Side-chain swaps in a minibinder against a DinB family protein

The target is a DinB family protein from Bacteroidota: MRSLFLLCLCCIASSSAAQDTAFIREVLQKWKNAEAYTLEVAEAMPSEQYGFQPMDEERTFSGQLVHMAQNMTWLAGEKLSGKKFEHPLNKKETLSPAEVLELLKVSFAYARDVVANLPPEQLSEKVDFFAGPMSKRQIILLMHDHLTHHRGQLIVYLRLNGIKPPRYRGW

The starting binder is: SAGLEDFMEWLEYAETYEEKKKLLEGYFKMLKKNGEKMTEEEYQELKKFLEKRSPEMIPVMEELVKKYQQ

A model of the two together, with the target as the first chain:
């Protein structure tokens, strides 16, 4: 009885750890794809049109990209790693299109590195969030959802400027 | 500033007074737990957002500022 019970607990723990490790691996693959797709969208807009906005209530194209970069570094930094992301480009009030692209690239690299170094056993750890506590697994899913949400908006920005969007890159 | 733009994004699409109040309370509690204070610029940004989108929440925001920022 006692020995069988201990063996069952070890098997359950090993299976859970393997599933969490696979989740991290799959998320990293998805983030590499999402980075490439997002950069293709960003680079498809001519630099002189980075100030475009569909209406006064919406962010400019550049503002959307900055928001996406800052969201992923905020969540990866403060919610996953417990550290603040620090970068000189985040301190500037206005960024050139080249600086927006640079911020986006360093932000993807930062988020990717944080997720790659996240111990799989932390995925169930709860962190503070203004909408209630979330697990680190949920934070990773939210990071992807938020990025996809805004990238989808930017596809419409491209079409409003007569630009054919890059091909769909689900994976 | 602790994800202010992200918070306002969630707040923009909240439907009821109770949902908006819960989000505002959650945001200020999160700032306090993190040892963070809203800058004057951030306060004005949130206030302008509320004036445009949910002016009924301004008294709630002012109460939370007094409770958690001072």

All structures, and all verdicts on whether a swap strengthens, weakens or maintains binding, are computed rather than measured.

The first candidate carries the binder swaps Glu9Leu and Met30Gln. Glu9 forms a salt bridge with target Arg59 and hydrogen bonds to target His67, His146 and His150, while Met30 rests against target Phe129 and Phe130. Predicted affinity falls sharply. Gln30 trades hydrophobic packing for hydrogen bonds to target Lys79 and the Phe130 backbone, and leucine cannot reproduce the glutamate's polar bonds. Either loss could be responsible.

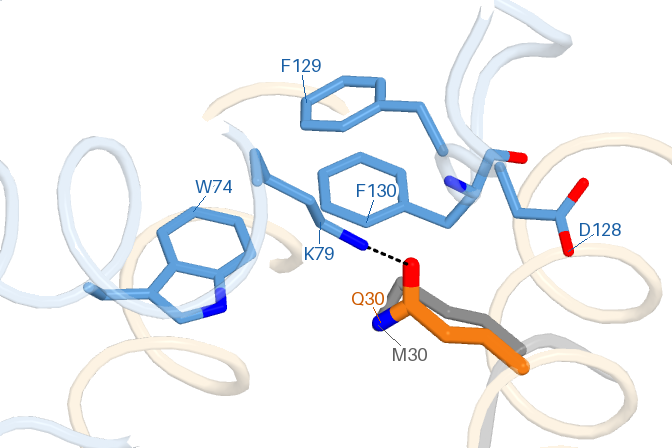
Met30Gln near target Lys79, Phe129 and Phe130, with the old side chain gray, the new one orange and target residues blue. Here and below, any dashes link polar atoms that lie close in one sampled model; some don't hold up in repeat predictions, and the text doesn't count them.

Next, Ala2Gly and Asn34Glu alter starting residues that graze target Trp74 and Lys79, respectively. The pair is computed to be favorable and becomes the current lead. Glu34 forms a salt bridge with Lys79, which may outweigh its proximity to target Glu78. Gly2 remains peripheral, and binder Met30 gains contact with target Asp128.

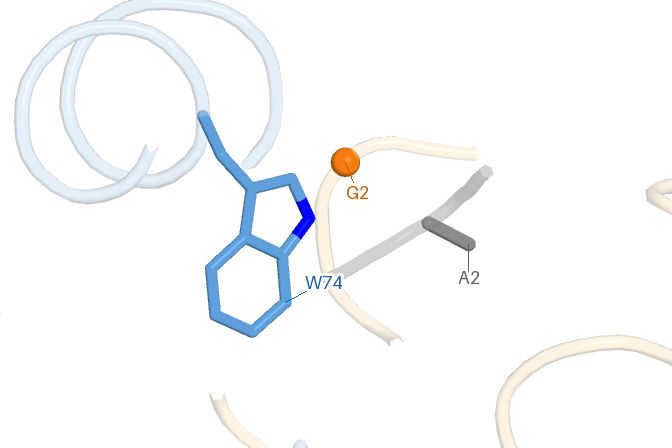
Ala2Gly beside target Trp74.

Leu23Val changes a residue at the edge of target Phe130 and Ala131, and Glu36Pro replaces the salt-bridge partner of target Lys84. Together they are predicted to destabilize the complex greatly. Val23 only brushes Phe130, Pro36 makes no lasting contact, and binder Met30 leaves target Asp128. Besides removing a charge, proline may distort the binder's loop.

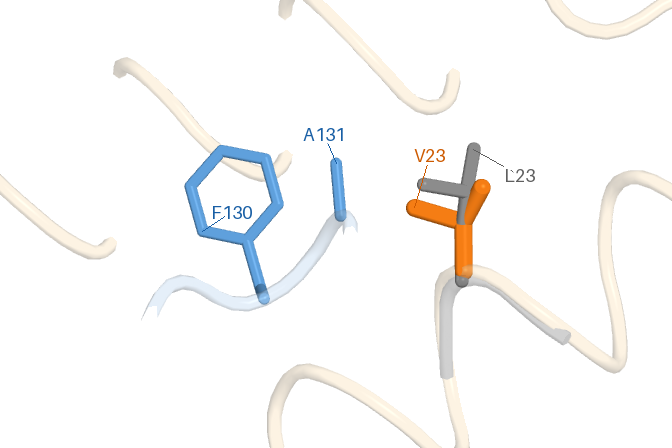
Leu23Val beside target Phe130 and Ala131.

Met30Ala shortens a side chain lying against target Asp128, Phe129 and Phe130, while Glu36Met removes the charge facing target Lys84. This candidate is expected to hurt badly. Ala30 scarcely reaches the rings and Met36 skims target Glu78, so lost packing and lost charge pairing are both plausible causes.

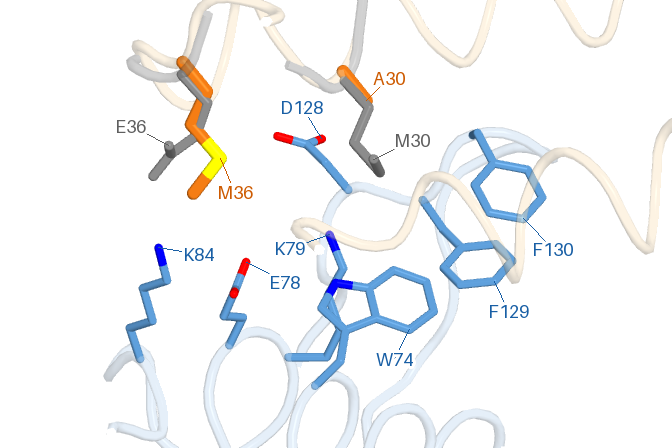
Met30Ala and Glu36Met with target Lys84, Asp128, Phe129 and Phe130.

Gly3Trp comes with Glu5His. Gly3 lies just within reach of target Trp74 and Phe130, and Glu5 pairs with target Arg59 and leans on His67. The computed effect is strongly unfavorable. Trp3 meets both aromatic residues, but binder Tyr27 loses its contact with Phe130, and His5 forms no salt bridge. The added bulk apparently cannot repay these losses.

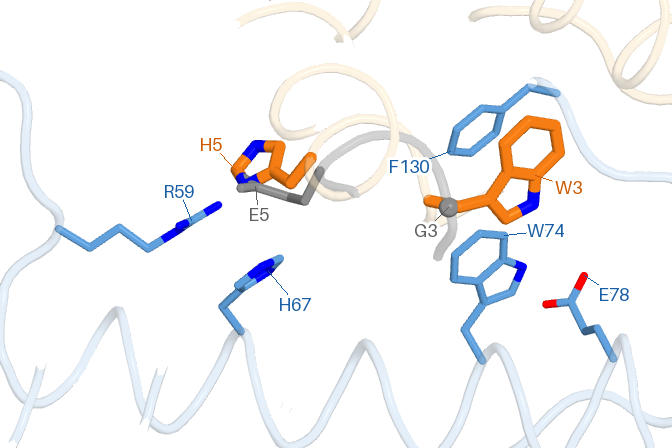
Gly3Trp and Glu5His with target Arg59, His67, Trp74 and Phe130.

Leu23Phe enlarges the residue bordering target Phe130 and Ala131, and Glu34Met neutralizes the partner of target Lys79. Predicted affinity drops steeply. Phe23 finds no consistent contact and Met34 only grazes target Glu78 and Lys79, suggesting that nothing replaces the salt bridge.

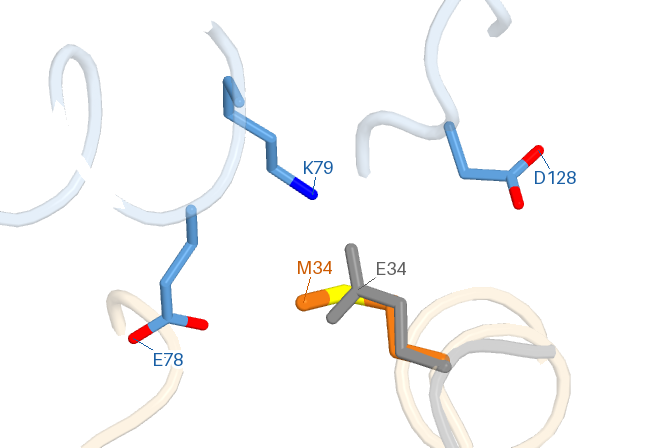
Glu34Met near target Glu78, Lys79 and Asp128.

Another candidate combines Glu5Asp, Asp6Thr and Glu15Gln. Glu5 engages target Arg59 and His67, Asp6 contacts target Asn71 and Trp74, and Glu15 lies off the interface. The set is predicted to stabilize the complex and is carried forward as the current lead. Asp5 keeps the salt bridge and adds a hydrogen bond to His67, although binder Glu9 loses its own bridge to Arg59. Thr6 retains a hydrogen bond to Asn71 and packs against target Trp74 and Phe130, while binder Met30 also reaches Trp74. Gln15 stays out of contact. Threonine's methyl group plausibly suits this aromatic patch, but no swap is tested alone.

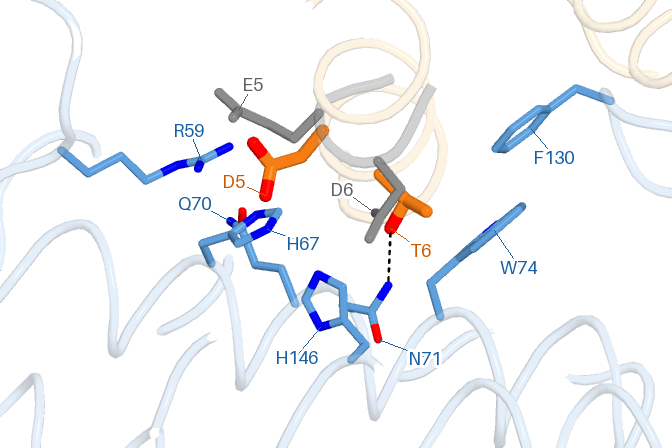
Asp6Thr and Glu5Asp with target Arg59, His67, Asn71, Trp74 and Phe130.

Gly2Glu adds a side chain near target Gln70 and Trp74, and Phe7Leu replaces a ring resting on target Phe130. The pair is computed to be highly unfavorable. Yet Glu2 packs against both neighbors and hydrogen bonds to target Asn90, and Leu7 still meets Phe130. The contacts do not explain the result, though position 7 may need phenylalanine's ring.

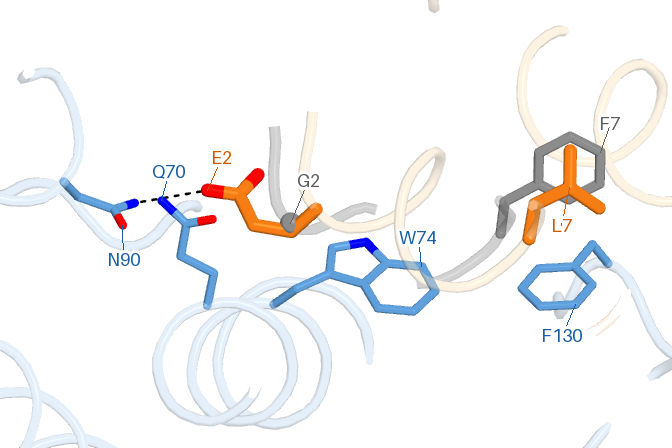
Gly2Glu and Phe7Leu with target Gln70, Trp74, Asn90 and Phe130.

Thr6Ser and Glu9Leu follow. Thr6 touches target Asn71, Trp74 and Phe130, and Glu9 bonds to target His67, His146 and His150. These swaps are expected to hurt. Ser6 keeps Asn71 and Trp74 but loses Phe130, and Leu9 makes no hydrogen bonds. Both candidates containing Leu9 thus suggest that the histidines prefer a carboxylate.

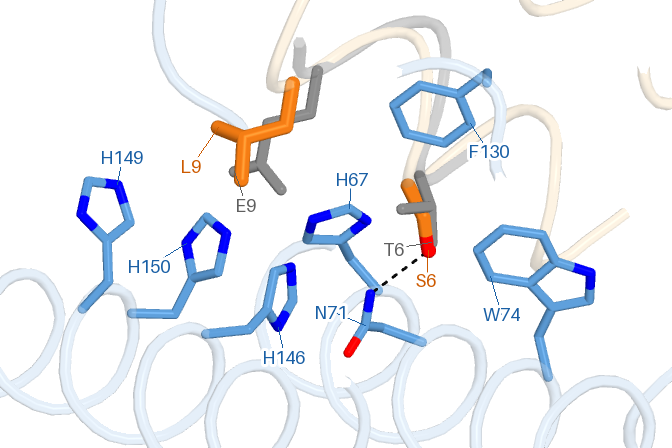
Glu9Leu and Thr6Ser with target His67, Asn71, Phe130, His146 and His150.

Leu23Lys, Tyr27Asp and Glu34Ala all fall in the binder's second helix, where Leu23 borders target Phe130, Tyr27 lies against it and Glu34 pairs with target Lys79. Predicted affinity falls a long way. The binder cannot be placed reliably, so its new contacts are unknown. Putting charges beside a hydrophobic ring while removing a salt bridge is a possible cause.

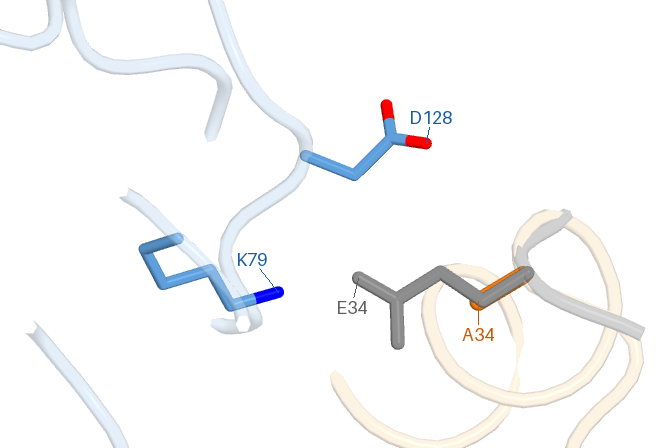
Glu34Ala near target Lys79 and Asp128, with the candidate overlaid on the earlier design's pose.

Gly3Asn accompanies Trp10Phe. Gly3 lightly contacts target Trp74 and Phe130, while Trp10 spans target Phe129, Phe130, Ala131 and Leu142. A large destabilization is predicted. Asn3 gains packing against Trp74, but Phe10 loses Ala131 and Leu142, probably because its smaller ring cannot cover the whole hydrophobic patch.

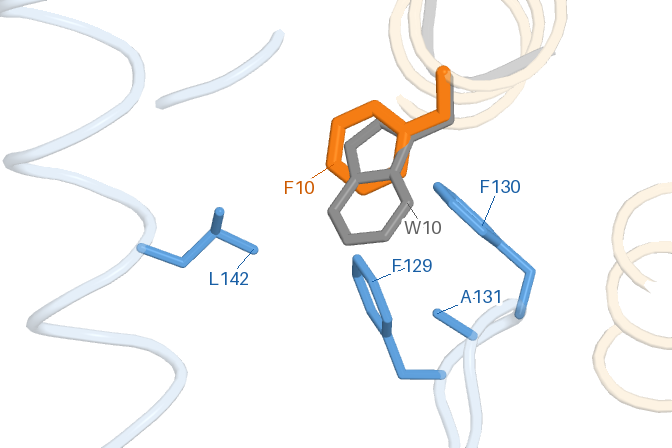
Trp10Phe with target Phe129, Phe130, Ala131 and Leu142.

Phe7His and Tyr27Phe change rings that lie against target Phe130, and Glu34Arg reverses the charge facing target Lys79. This candidate is computed to be very unfavorable. Both new rings still meet Phe130. Arg34 pairs with target Glu78 but sits near the positive Lys79, and binder Met30 and Lys33 lose their packing against target Asp128. Repulsion and the altered rings may each contribute.

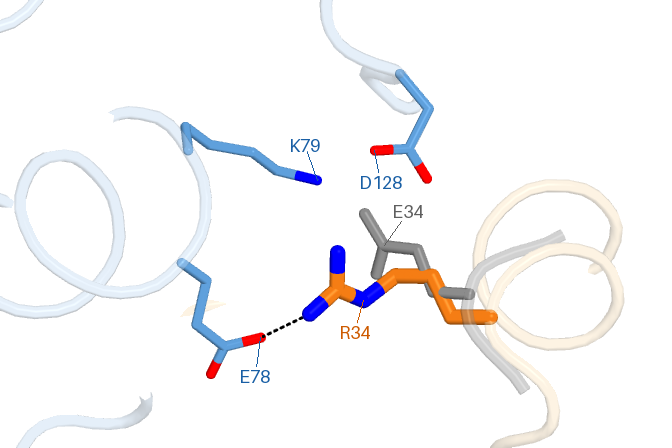
Glu34Arg near target Glu78, Lys79 and Asp128.

Phe7His recurs alongside Thr6Asn. Both old residues touch target Phe130, and Thr6 also contacts target Asn71 and Trp74. Predicted affinity falls. Asn6 retains only Trp74, while His7 stays on Phe130. The lost hydrogen bond to Asn71 and a more polar surface facing Phe130 are likely costs.

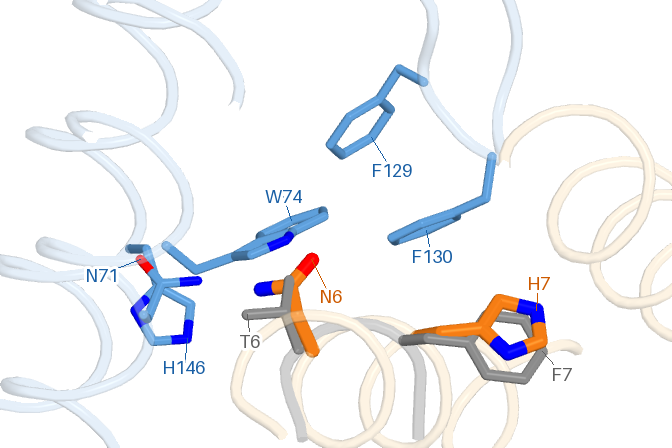
Thr6Asn and Phe7His with target Asn71, Trp74 and Phe130.

Phe7Leu, Met30Ala and Lys33Ser are tried together. Phe7 meets target Phe130, Met30 spans target Trp74 and Asp128 through Phe130, and Lys33 lies along Asp128. The combination is expected to hurt severely. Leu7 keeps its contact and Ser33 hydrogen bonds to Asp128, but Ala30 hardly reaches Phe130. Lost methionine packing would fit every swap at position 30, although none is isolated.

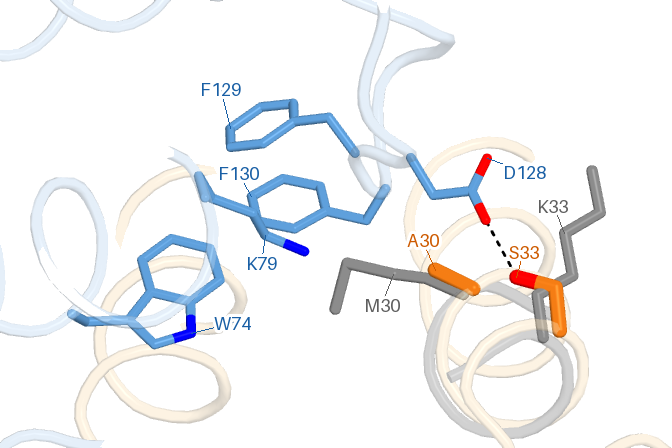
Met30Ala and Lys33Ser with target Trp74, Asp128, Phe129 and Phe130.

Glu12Ala trims a residue that skims target Glu57, and Glu36Lys reverses the charge paired with target Lys84. Predicted affinity is essentially unchanged, and the current lead stays. Ala12 is out of contact, while Lys36 forms a salt bridge with target Glu78, which may make up for the one lost.

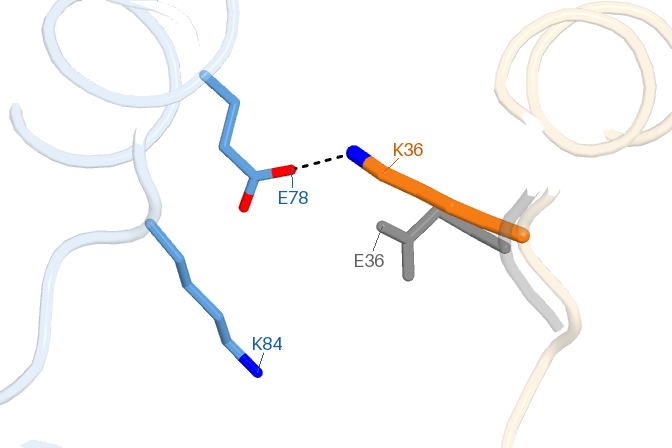
Glu36Lys with target Glu78 and Lys84.

Arg53Lys replaces a hydrogen-bond donor to the backbone of target Glu57, and Lys66Glu alters a residue off the interface. The computed effect is about neutral, and neither swap is kept. Neither new residue holds a target contact, suggesting that the backbone bond matters little.

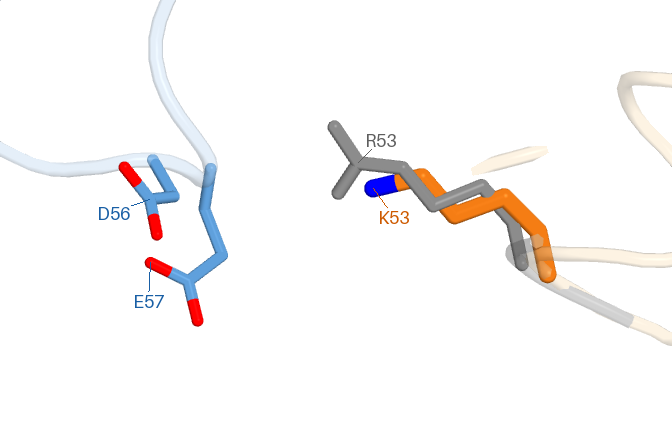
Arg53Lys near target Asp56 and Glu57.

The best design overall carries Ala2Gly, Glu5Asp, Asp6Thr, Glu15Gln and Asn34Glu. It is computed to be far more favorable than the start, and its interface is modelled with confidence. Its sequence is: SGGLDTFMEWLEYAQTYEEKKKLLEGYFKMLKKEGEKMTEEEYQELKKFLEKRSPEMIPVMEELVKKYQQ

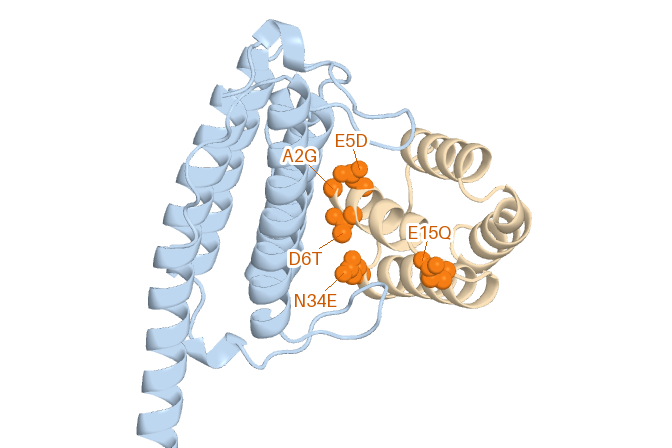
The final complex, with the target pale blue, the binder pale orange and side chains that differ from the start as orange spheres.

The predictions favor an interface carried by the binder's first two helices, though each preference is inferred from grouped swaps. On the first helix, they favor an acid at position 5 for target Arg59 and His67, and glutamate at 9 for target His67, His146 and His150. Threonine at 6 suits both target Asn71 and the neighboring rings. The hydrophobic surface around target Phe130 is best served by phenylalanine at 7, tryptophan at 10, tyrosine at 27 and methionine at 30, with leucine retained at 23. At the rim, glutamate at 34 complements target Lys79, and either charge at 36 finds a partner. The predictions disfavor removing these salt bridges, putting leucine against the histidines, and making the side chains around target Phe130 smaller or more polar.